Reading a Minibinder Interface on a DUF861 Protein, One Swap at a Time

The target here is a DUF861 domain-containing protein from Rhodanobacteraceae. Everything below is computed rather than measured: the complexes are predicted structures, and each binding effect was judged from how favorable the predicted interface looked. Whether any of these designs binds in reality is unknown.

Target sequence: MPNTLNFANNSVEPETDHPRPDRLLKGNPKRTTWLHYQNPTGEVFAGVWSCEVGAWRIEMGEREDEHFFVTEGACVLTGDDGTAVSCKAGESLVIPAGFKGVFEVTEPLTKHFMIVDRAG

The binder is a 63-residue minibinder made of three helices.

Starting design: NNETPTERVYREAVEALAEYLSPEEARRIADAILDAVDRSPQFSSGQVEARLERVLERLRRAQ

In its predicted pose, the binder meets the target with the end of its second helix, the loop that follows, and its third helix. On helix 2, binder Asp35 and Asp38 form salt bridges with the target's Arg20 and Arg23, while binder Arg39 pairs with the target's Glu59 and also lies near Arg23. In the loop, Ser40 hydrogen-bonds to the target's Glu64, Pro41 rests on Ile58, Met60 and Phe103, and Gln42 reaches Trp49, Glu66, Lys111, Phe113 and Ile115. Phe43 contributes a backbone hydrogen bond to Thr33, and Ser44 sits on Leu35. On helix 3, Ser45 hydrogen-bonds to Glu15, Gln47 and Ala50 lie against Phe45, and Arg51 and Arg54 form salt bridges with Asp117. The surface therefore offers greasy patches ringed by charge.

The first candidate carried A50S, on helix 3. The swap is predicted to destabilize the complex strongly, so the starting design remained the best design so far. Ala50 had been tucked against the target's Gly42 and Phe45. With serine, the predicted complex was too uncertain for its contacts to be read. Adding a polar group beside Phe45 may be part of the problem, but the contacts can't account for so large an effect.

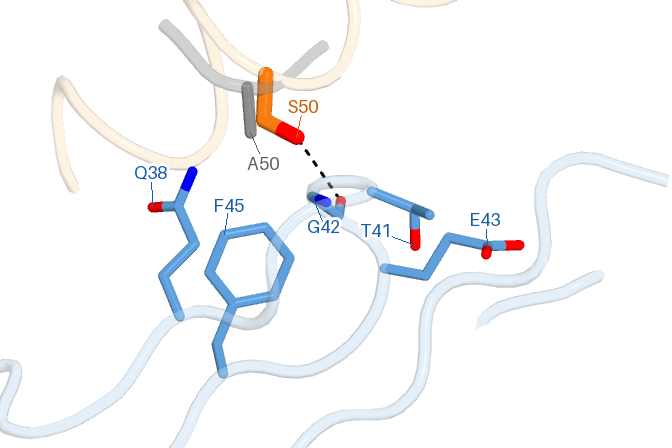
Binder A50S near the target's Gln38, Thr41, Gly42, Glu43 and Phe45, with the old side chain in gray, the new one in orange and target residues in blue. Each close-up shows one of several predicted models, with close polar atoms joined by dashes; the discussion ignores those that don't recur across predictions.

The next candidate carried R39G, at the end of helix 2. It is computed to be favorable and became the best design so far. Arg39 had a salt bridge with the target's Glu59 but also sat close to Arg23, which carries the same positive charge. Gly39 gave up the salt bridge and kept the backbone-to-backbone hydrogen bond with Glu59. Relief from the repulsion near Arg23 is a likely reason. Elsewhere, Pro41 gained a backbone hydrogen bond to Arg31, and Ser44 lost its contact with Leu35.

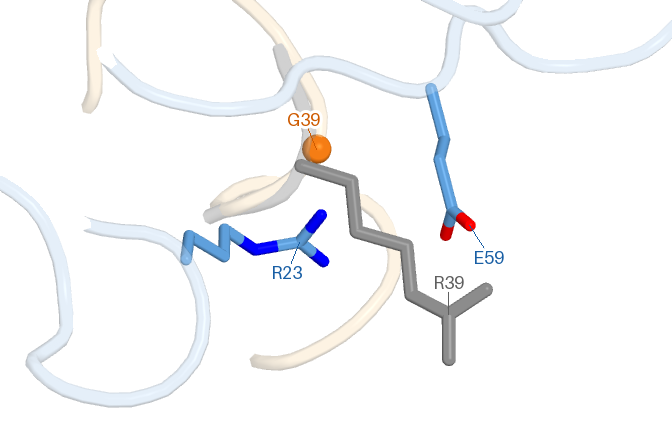
Binder R39G beside the target's Arg23 and Glu59.

Q47H came next, on helix 3. The predicted effect is positive, and the swap was carried forward. Gln47 had touched only the target's Phe45. His47 kept that contact, added Ile115 and formed a hydrogen bond to Asp117. An aromatic ring that also has polar atoms plausibly suits a spot with both greasy and acidic neighbors. The gain came despite two losses elsewhere: the salt bridges from Asp35 to Arg23 and from Arg51 to Glu64.

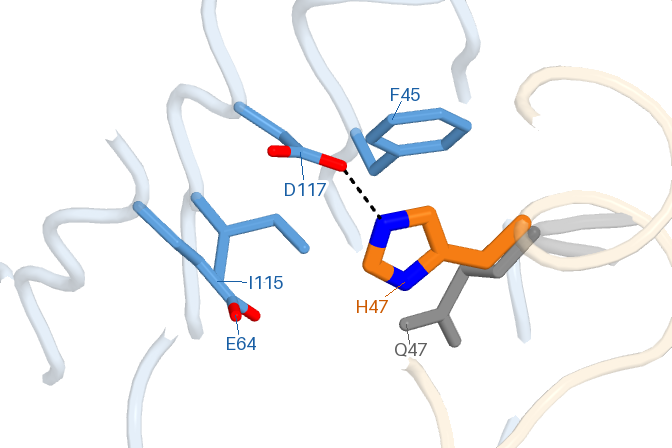
Binder Q47H with the target's Phe45, Glu64, Ile115 and Asp117.

Another candidate carried A13L, on helix 1. This swap is strongly disfavored by the calculation, and the best design so far stayed in place. Ala13 had no steady contact with the target, and the leucine version gave no reliable pose to inspect. Target contacts therefore don't explain the result. The bulkier side chain may have disturbed the binder's own packing, but that is only an inference.

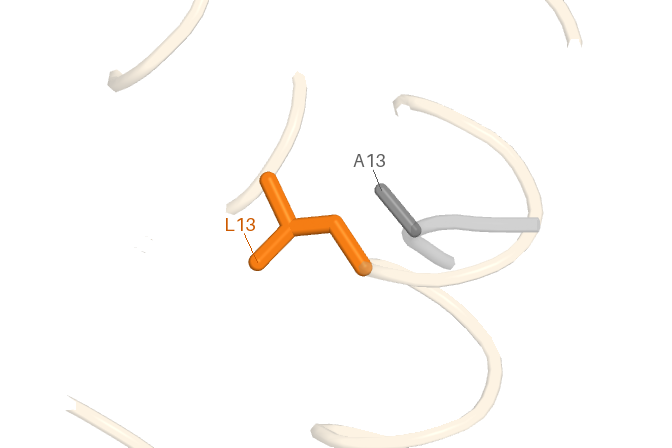
Binder A13L laid onto the earlier design's pose, where no target residue is close enough to be drawn.

Three swaps then arrived together: T6H + Q42T + S44H. The combination is predicted to stabilize the complex, and all three were carried forward. His6, on helix 1, made no steady contact with the target. In the loop, Thr42 kept Gln42's neighbors Trp49 and Phe113 and its hydrogen bonds to Glu66 and Lys111, while adding Ile115. His44 settled against Glu15, Thr33 and Leu35, which Ser44 had only grazed. The fuller contact at position 44 may have helped, but this candidate can't divide the credit among the three.

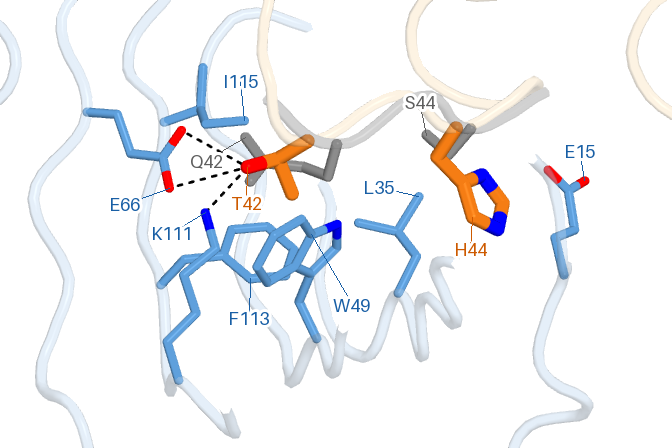
Binder Q42T and S44H near the target's Glu15, Leu35, Trp49, Glu66, Lys111, Phe113 and Ile115.

G46V followed, near the start of helix 3. Its predicted effect is neutral, so it was not carried forward. Gly46 had lightly brushed the target's Leu35, Gln38 and Phe45, whereas Val46 rested on Leu35 alone. Asp35 also gained a backbone hydrogen bond to Arg23. One added greasy contact seems to have been worth little here.

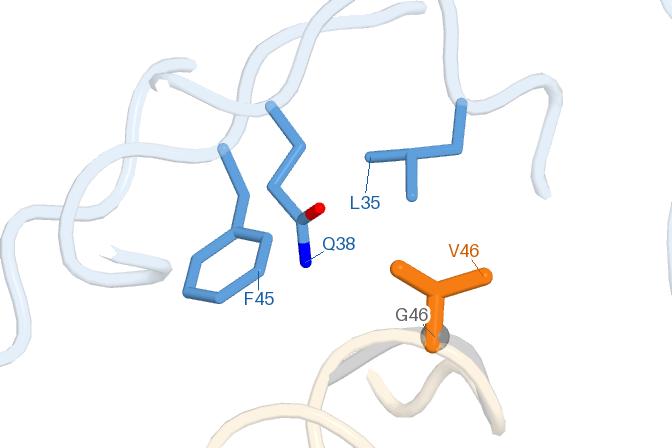
Binder G46V near the target's Leu35, Gln38 and Phe45.

The next candidate combined H44E + S45K + R54I. Together they are computed to be strongly unfavorable, and the best design so far was kept. Glu44 held on to Leu35 but lost Glu15 and Thr33. Lys45 replaced serine's hydrogen bonds to Glu15 with a salt bridge. Ile54 kept Ala119 but lost Arg54's salt bridge with Asp117 and its hydrogen bonds to the backbone of Gly42 and Asp117. An uncharged isoleucine can't replace those polar links, which probably contributed, though the three swaps can't be separated.

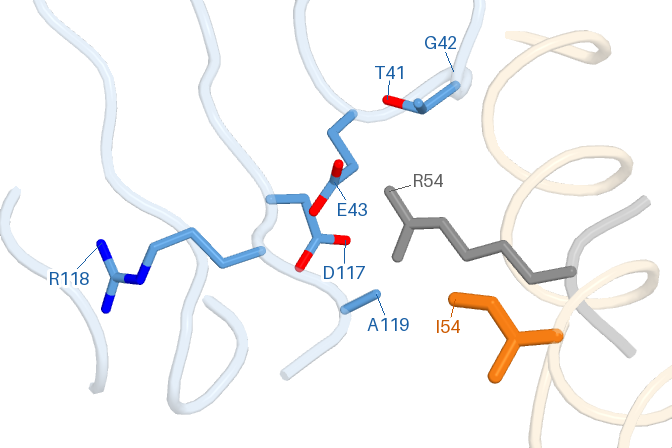
Binder R54I near the target's Thr41, Gly42, Glu43, Asp117, Arg118 and Ala119.

D38G + S40T + P41L came as another trio, spanning the end of helix 2 and the loop. The predicted effect is strongly negative, and none was carried forward. Before the change, Asp38 formed salt bridges with the target's Arg20 and Arg23, Ser40 hydrogen-bonded to Glu64, and Pro41 sat on Ile58 and Phe103. Afterward, the pose was too uncertain to read. Glycine can't supply Asp38's negative charge, a plausible factor, but the blame can't be assigned from this candidate alone.

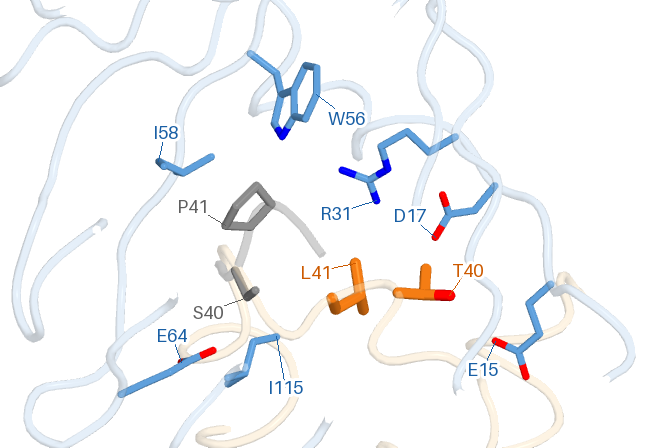
Binder S40T and P41L laid onto the earlier design's pose, near the target's Glu15, Asp17, Arg31, Trp56, Ile58, Glu64 and Ile115.

P41A tested the same loop position by itself. It is computed to make almost no difference, and proline stayed. Ala41 kept contact with the target's Phe103 but lost Ile58, as expected for a smaller side chain. Asp35 gained a backbone hydrogen bond to Arg23, which may have offset some of that loss.

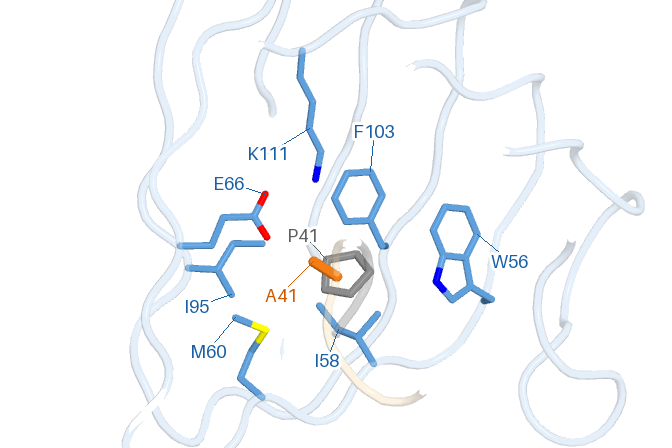
Binder P41A near the target's Trp56, Ile58, Met60, Glu66, Ile95, Phe103 and Lys111.

R54K, on helix 3, was next. The calculation places it level with the best design so far, which was retained. Arg54 had a salt bridge with the target's Asp117, hydrogen bonds to the backbone of Gly42 and Asp117, and contact with Ala119. Lys54 lost both links to Asp117 but hydrogen-bonded to the backbone of Thr41 and Gly42 and kept Ala119. A long, positively charged side chain appears sufficient here.

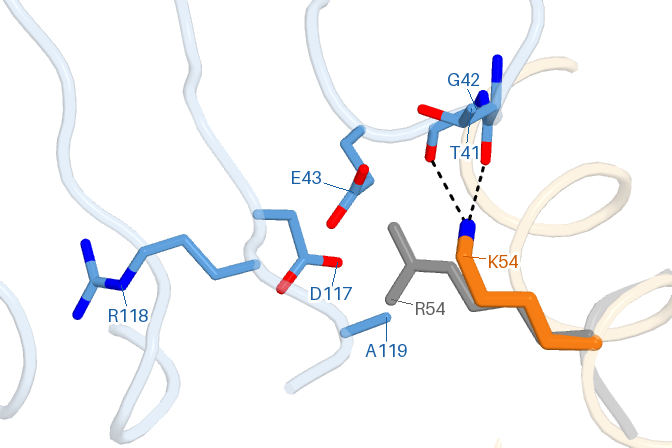
Binder R54K near the target's Thr41, Gly42, Glu43, Asp117, Arg118 and Ala119.

In the loop, T42V was tried alone. The swap is neither favored nor disfavored by the calculation, so threonine remained. Val42 kept Trp49, Phe113 and Ile115 and added Thr33, but it lost the hydrogen bonds to Glu66 and Lys111. Phe43's backbone hydrogen bond to Thr33 also disappeared. Greasy contact probably compensated for the lost polar links.

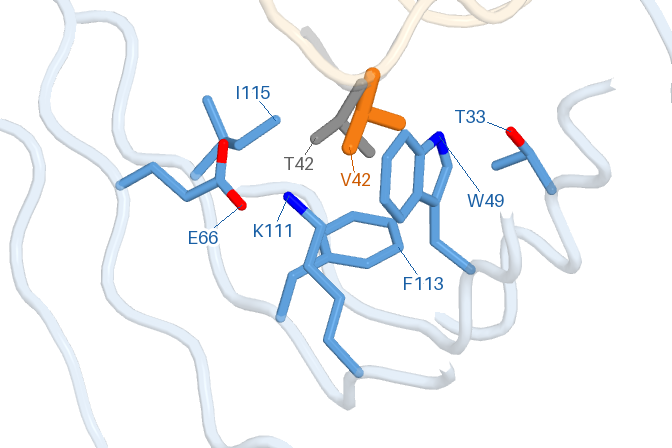
Binder T42V with the target's Thr33, Trp49, Glu66, Lys111, Phe113 and Ile115.

H44K returned to the loop residue just before helix 3. It is predicted to destabilize the complex, and His44 stayed. Lys44 touched Leu35 and Phe45 but not Glu15 or Thr33. A positive charge might seem suited to nearby Glu15, yet no such pairing appeared. Ala50 also lost its contact with Phe45, so the lysine brought no clear compensation.

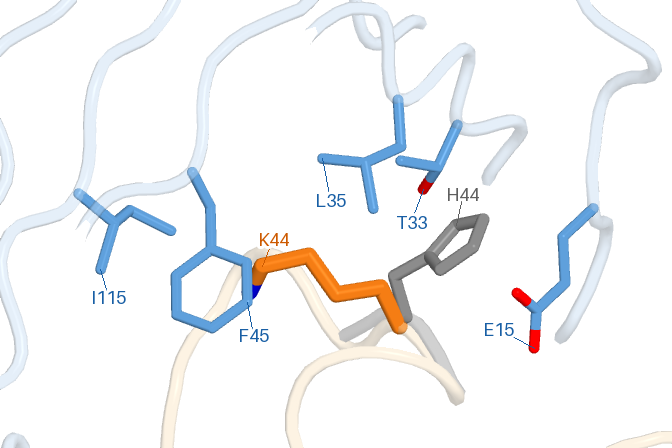
Binder H44K near the target's Glu15, Thr33, Leu35, Phe45 and Ile115.

A further candidate joined A36F + D38E + G39S on helix 2. The predicted effect of the set is close to zero, and it was not carried forward. Phe36 lay against Gly61, Glu64 and Asp117, where Ala36 had made only slight contact with Glu64. Glu38 kept the salt bridge with Arg20 but lost the one with Arg23. Ser39 retained the backbone link to Glu59 and added a side-chain hydrogen bond to that residue's backbone. Gains and losses may have balanced, though individual effects remain hidden.

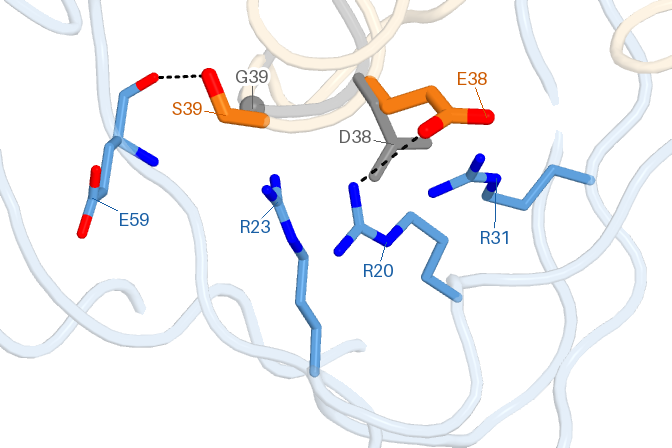
Binder D38E and G39S near the target's Arg20, Arg23, Arg31 and Glu59.

G46L revisited the start of helix 3 with a larger side chain. It is computed to be neutral, leaving Gly46 in place. Leu46 rested on the target's Leu35, much as valine had. Phe43 lost its backbone hydrogen bond to Thr33, and Asp35 came near Glu59, which is also negative, while gaining a backbone hydrogen bond to Arg23. The added greasy contact may simply have been offset by such changes.

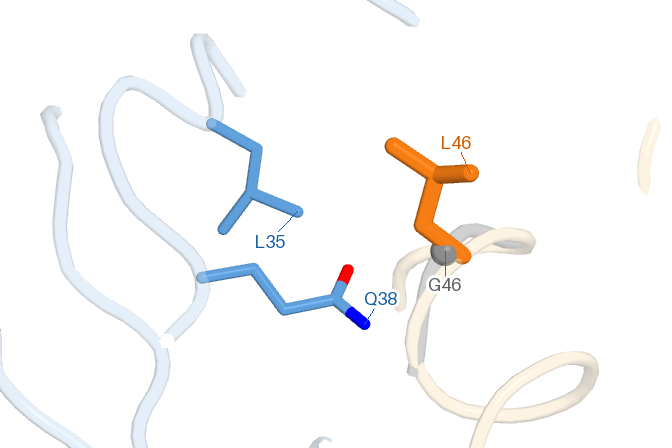
Binder G46L near the target's Leu35 and Gln38.

H44L put a purely greasy side chain in the loop. This swap is disfavored by the calculation, and His44 was kept. Leu44 held Thr33 and Leu35 and gained Phe45 and Phe113, but lost Glu15. Phe43's backbone hydrogen bond to Thr33 went too. Leucine can't offer the polar character of histidine beside Glu15, a plausible reason why extra greasy contact wasn't enough.

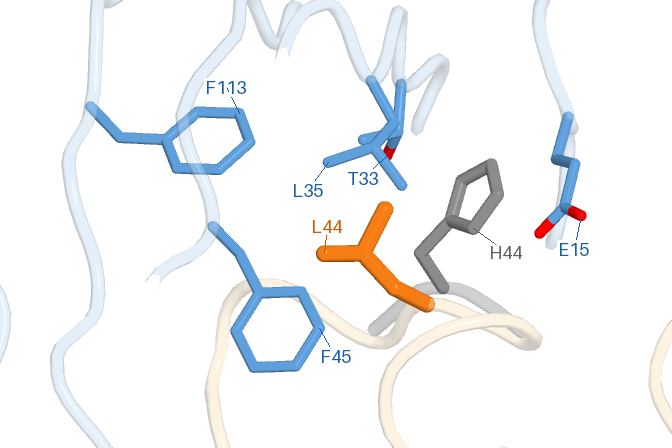
Binder H44L near the target's Glu15, Thr33, Leu35, Phe45 and Phe113.

P41L was then tried without its earlier partners. Its predicted effect is negligible, and proline stayed. Leu41 spread over Trp49, Ile58, Phe68, Ile95, Phe103 and Lys111, far more than Pro41 had touched. The contacts don't explain why this broader reach brought no gain. The result does suggest that P41L alone was not responsible for the strongly negative trio.

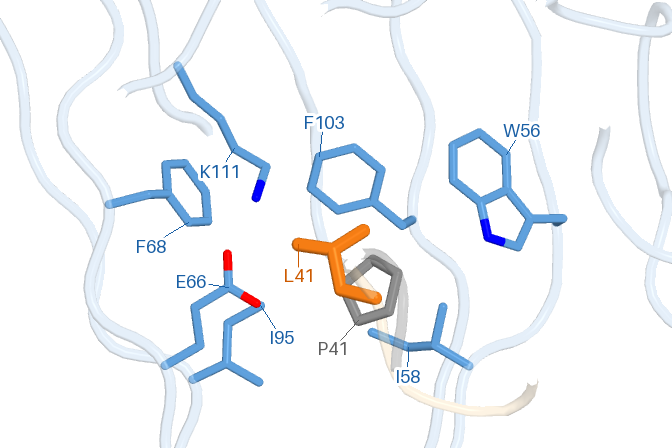
Binder P41L near the target's Trp56, Ile58, Glu66, Phe68, Ile95, Phe103 and Lys111.

H47R tested a full positive charge on helix 3. It is predicted to leave binding essentially unchanged, so His47 was retained. Arg47 kept Phe45, gained Ile115, and exchanged histidine's hydrogen bond to Asp117 for salt bridges with Glu64 and Asp117. Both side chains can satisfy this acidic edge, which fits the similar outcomes.

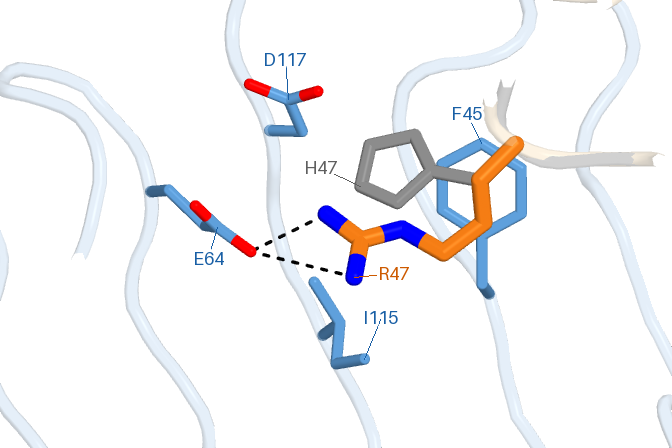
Binder H47R with the target's Phe45, Glu64, Ile115 and Asp117.

F43D placed an acid in the middle of the loop. The predicted effect is negative, and Phe43 remained. Phe43's backbone hydrogen bond to Thr33 was lost, and Asp43 sat close to the target's Asp17, which has the same charge. Since T42V and G46L also lost that hydrogen bond without a clear penalty, repulsion from Asp17 is the likelier reason.

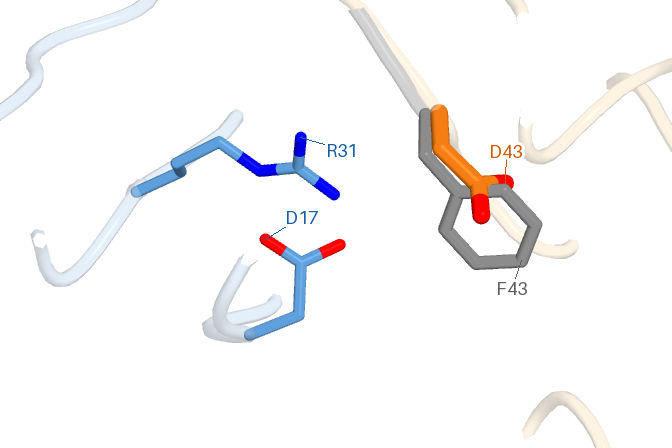
Binder F43D near the target's Asp17 and Arg31.

The overall best design is therefore the one that carries T6H, R39G, Q42T, S44H and Q47H. Its predicted interface is confident, and it is computed to be far more favorable than the starting design.

Best design: NNETPHERVYREAVEALAEYLSPEEARRIADAILDAVDGSPTFHSGHVEARLERVLERLRRAQ

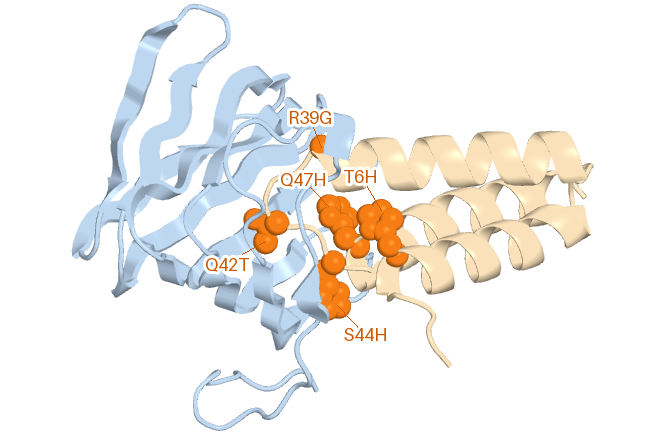
The whole complex, with the target in pale blue, the binder in pale orange, and side chains that differ from the starting design shown as orange spheres.

What does this target want from a binder? The predictions favor a loop and third helix that combine snug contact with well-placed charge. At position 44, they favor histidine, which touches Glu15, Thr33 and Leu35; lysine and leucine each fared worse alone, and both lost Glu15. At 47, histidine improved on glutamine, and arginine served equally well, so a side chain that can reach Asp117 while touching Phe45 looks suitable. At 54, a long positive side chain is enough, while isoleucine appeared only within a strongly unfavorable trio. Position 50 seems to need a small, nonpolar residue, since even serine was strongly disfavored.

Other positions are more forgiving. Position 42 accepts threonine or valine against Trp49, Phe113 and Ile115, position 41 tolerates proline, alanine or leucine, and position 46 gains nothing from added bulk. Near Arg20 and Arg23, an acid at 38 is a sensible choice, though its value was never isolated. At 39, the predictions favor glycine over arginine, whose charge crowds Arg23. They also advise against an acid at 43, near Asp17, and against leucine at 13, even though that residue lies away from the target.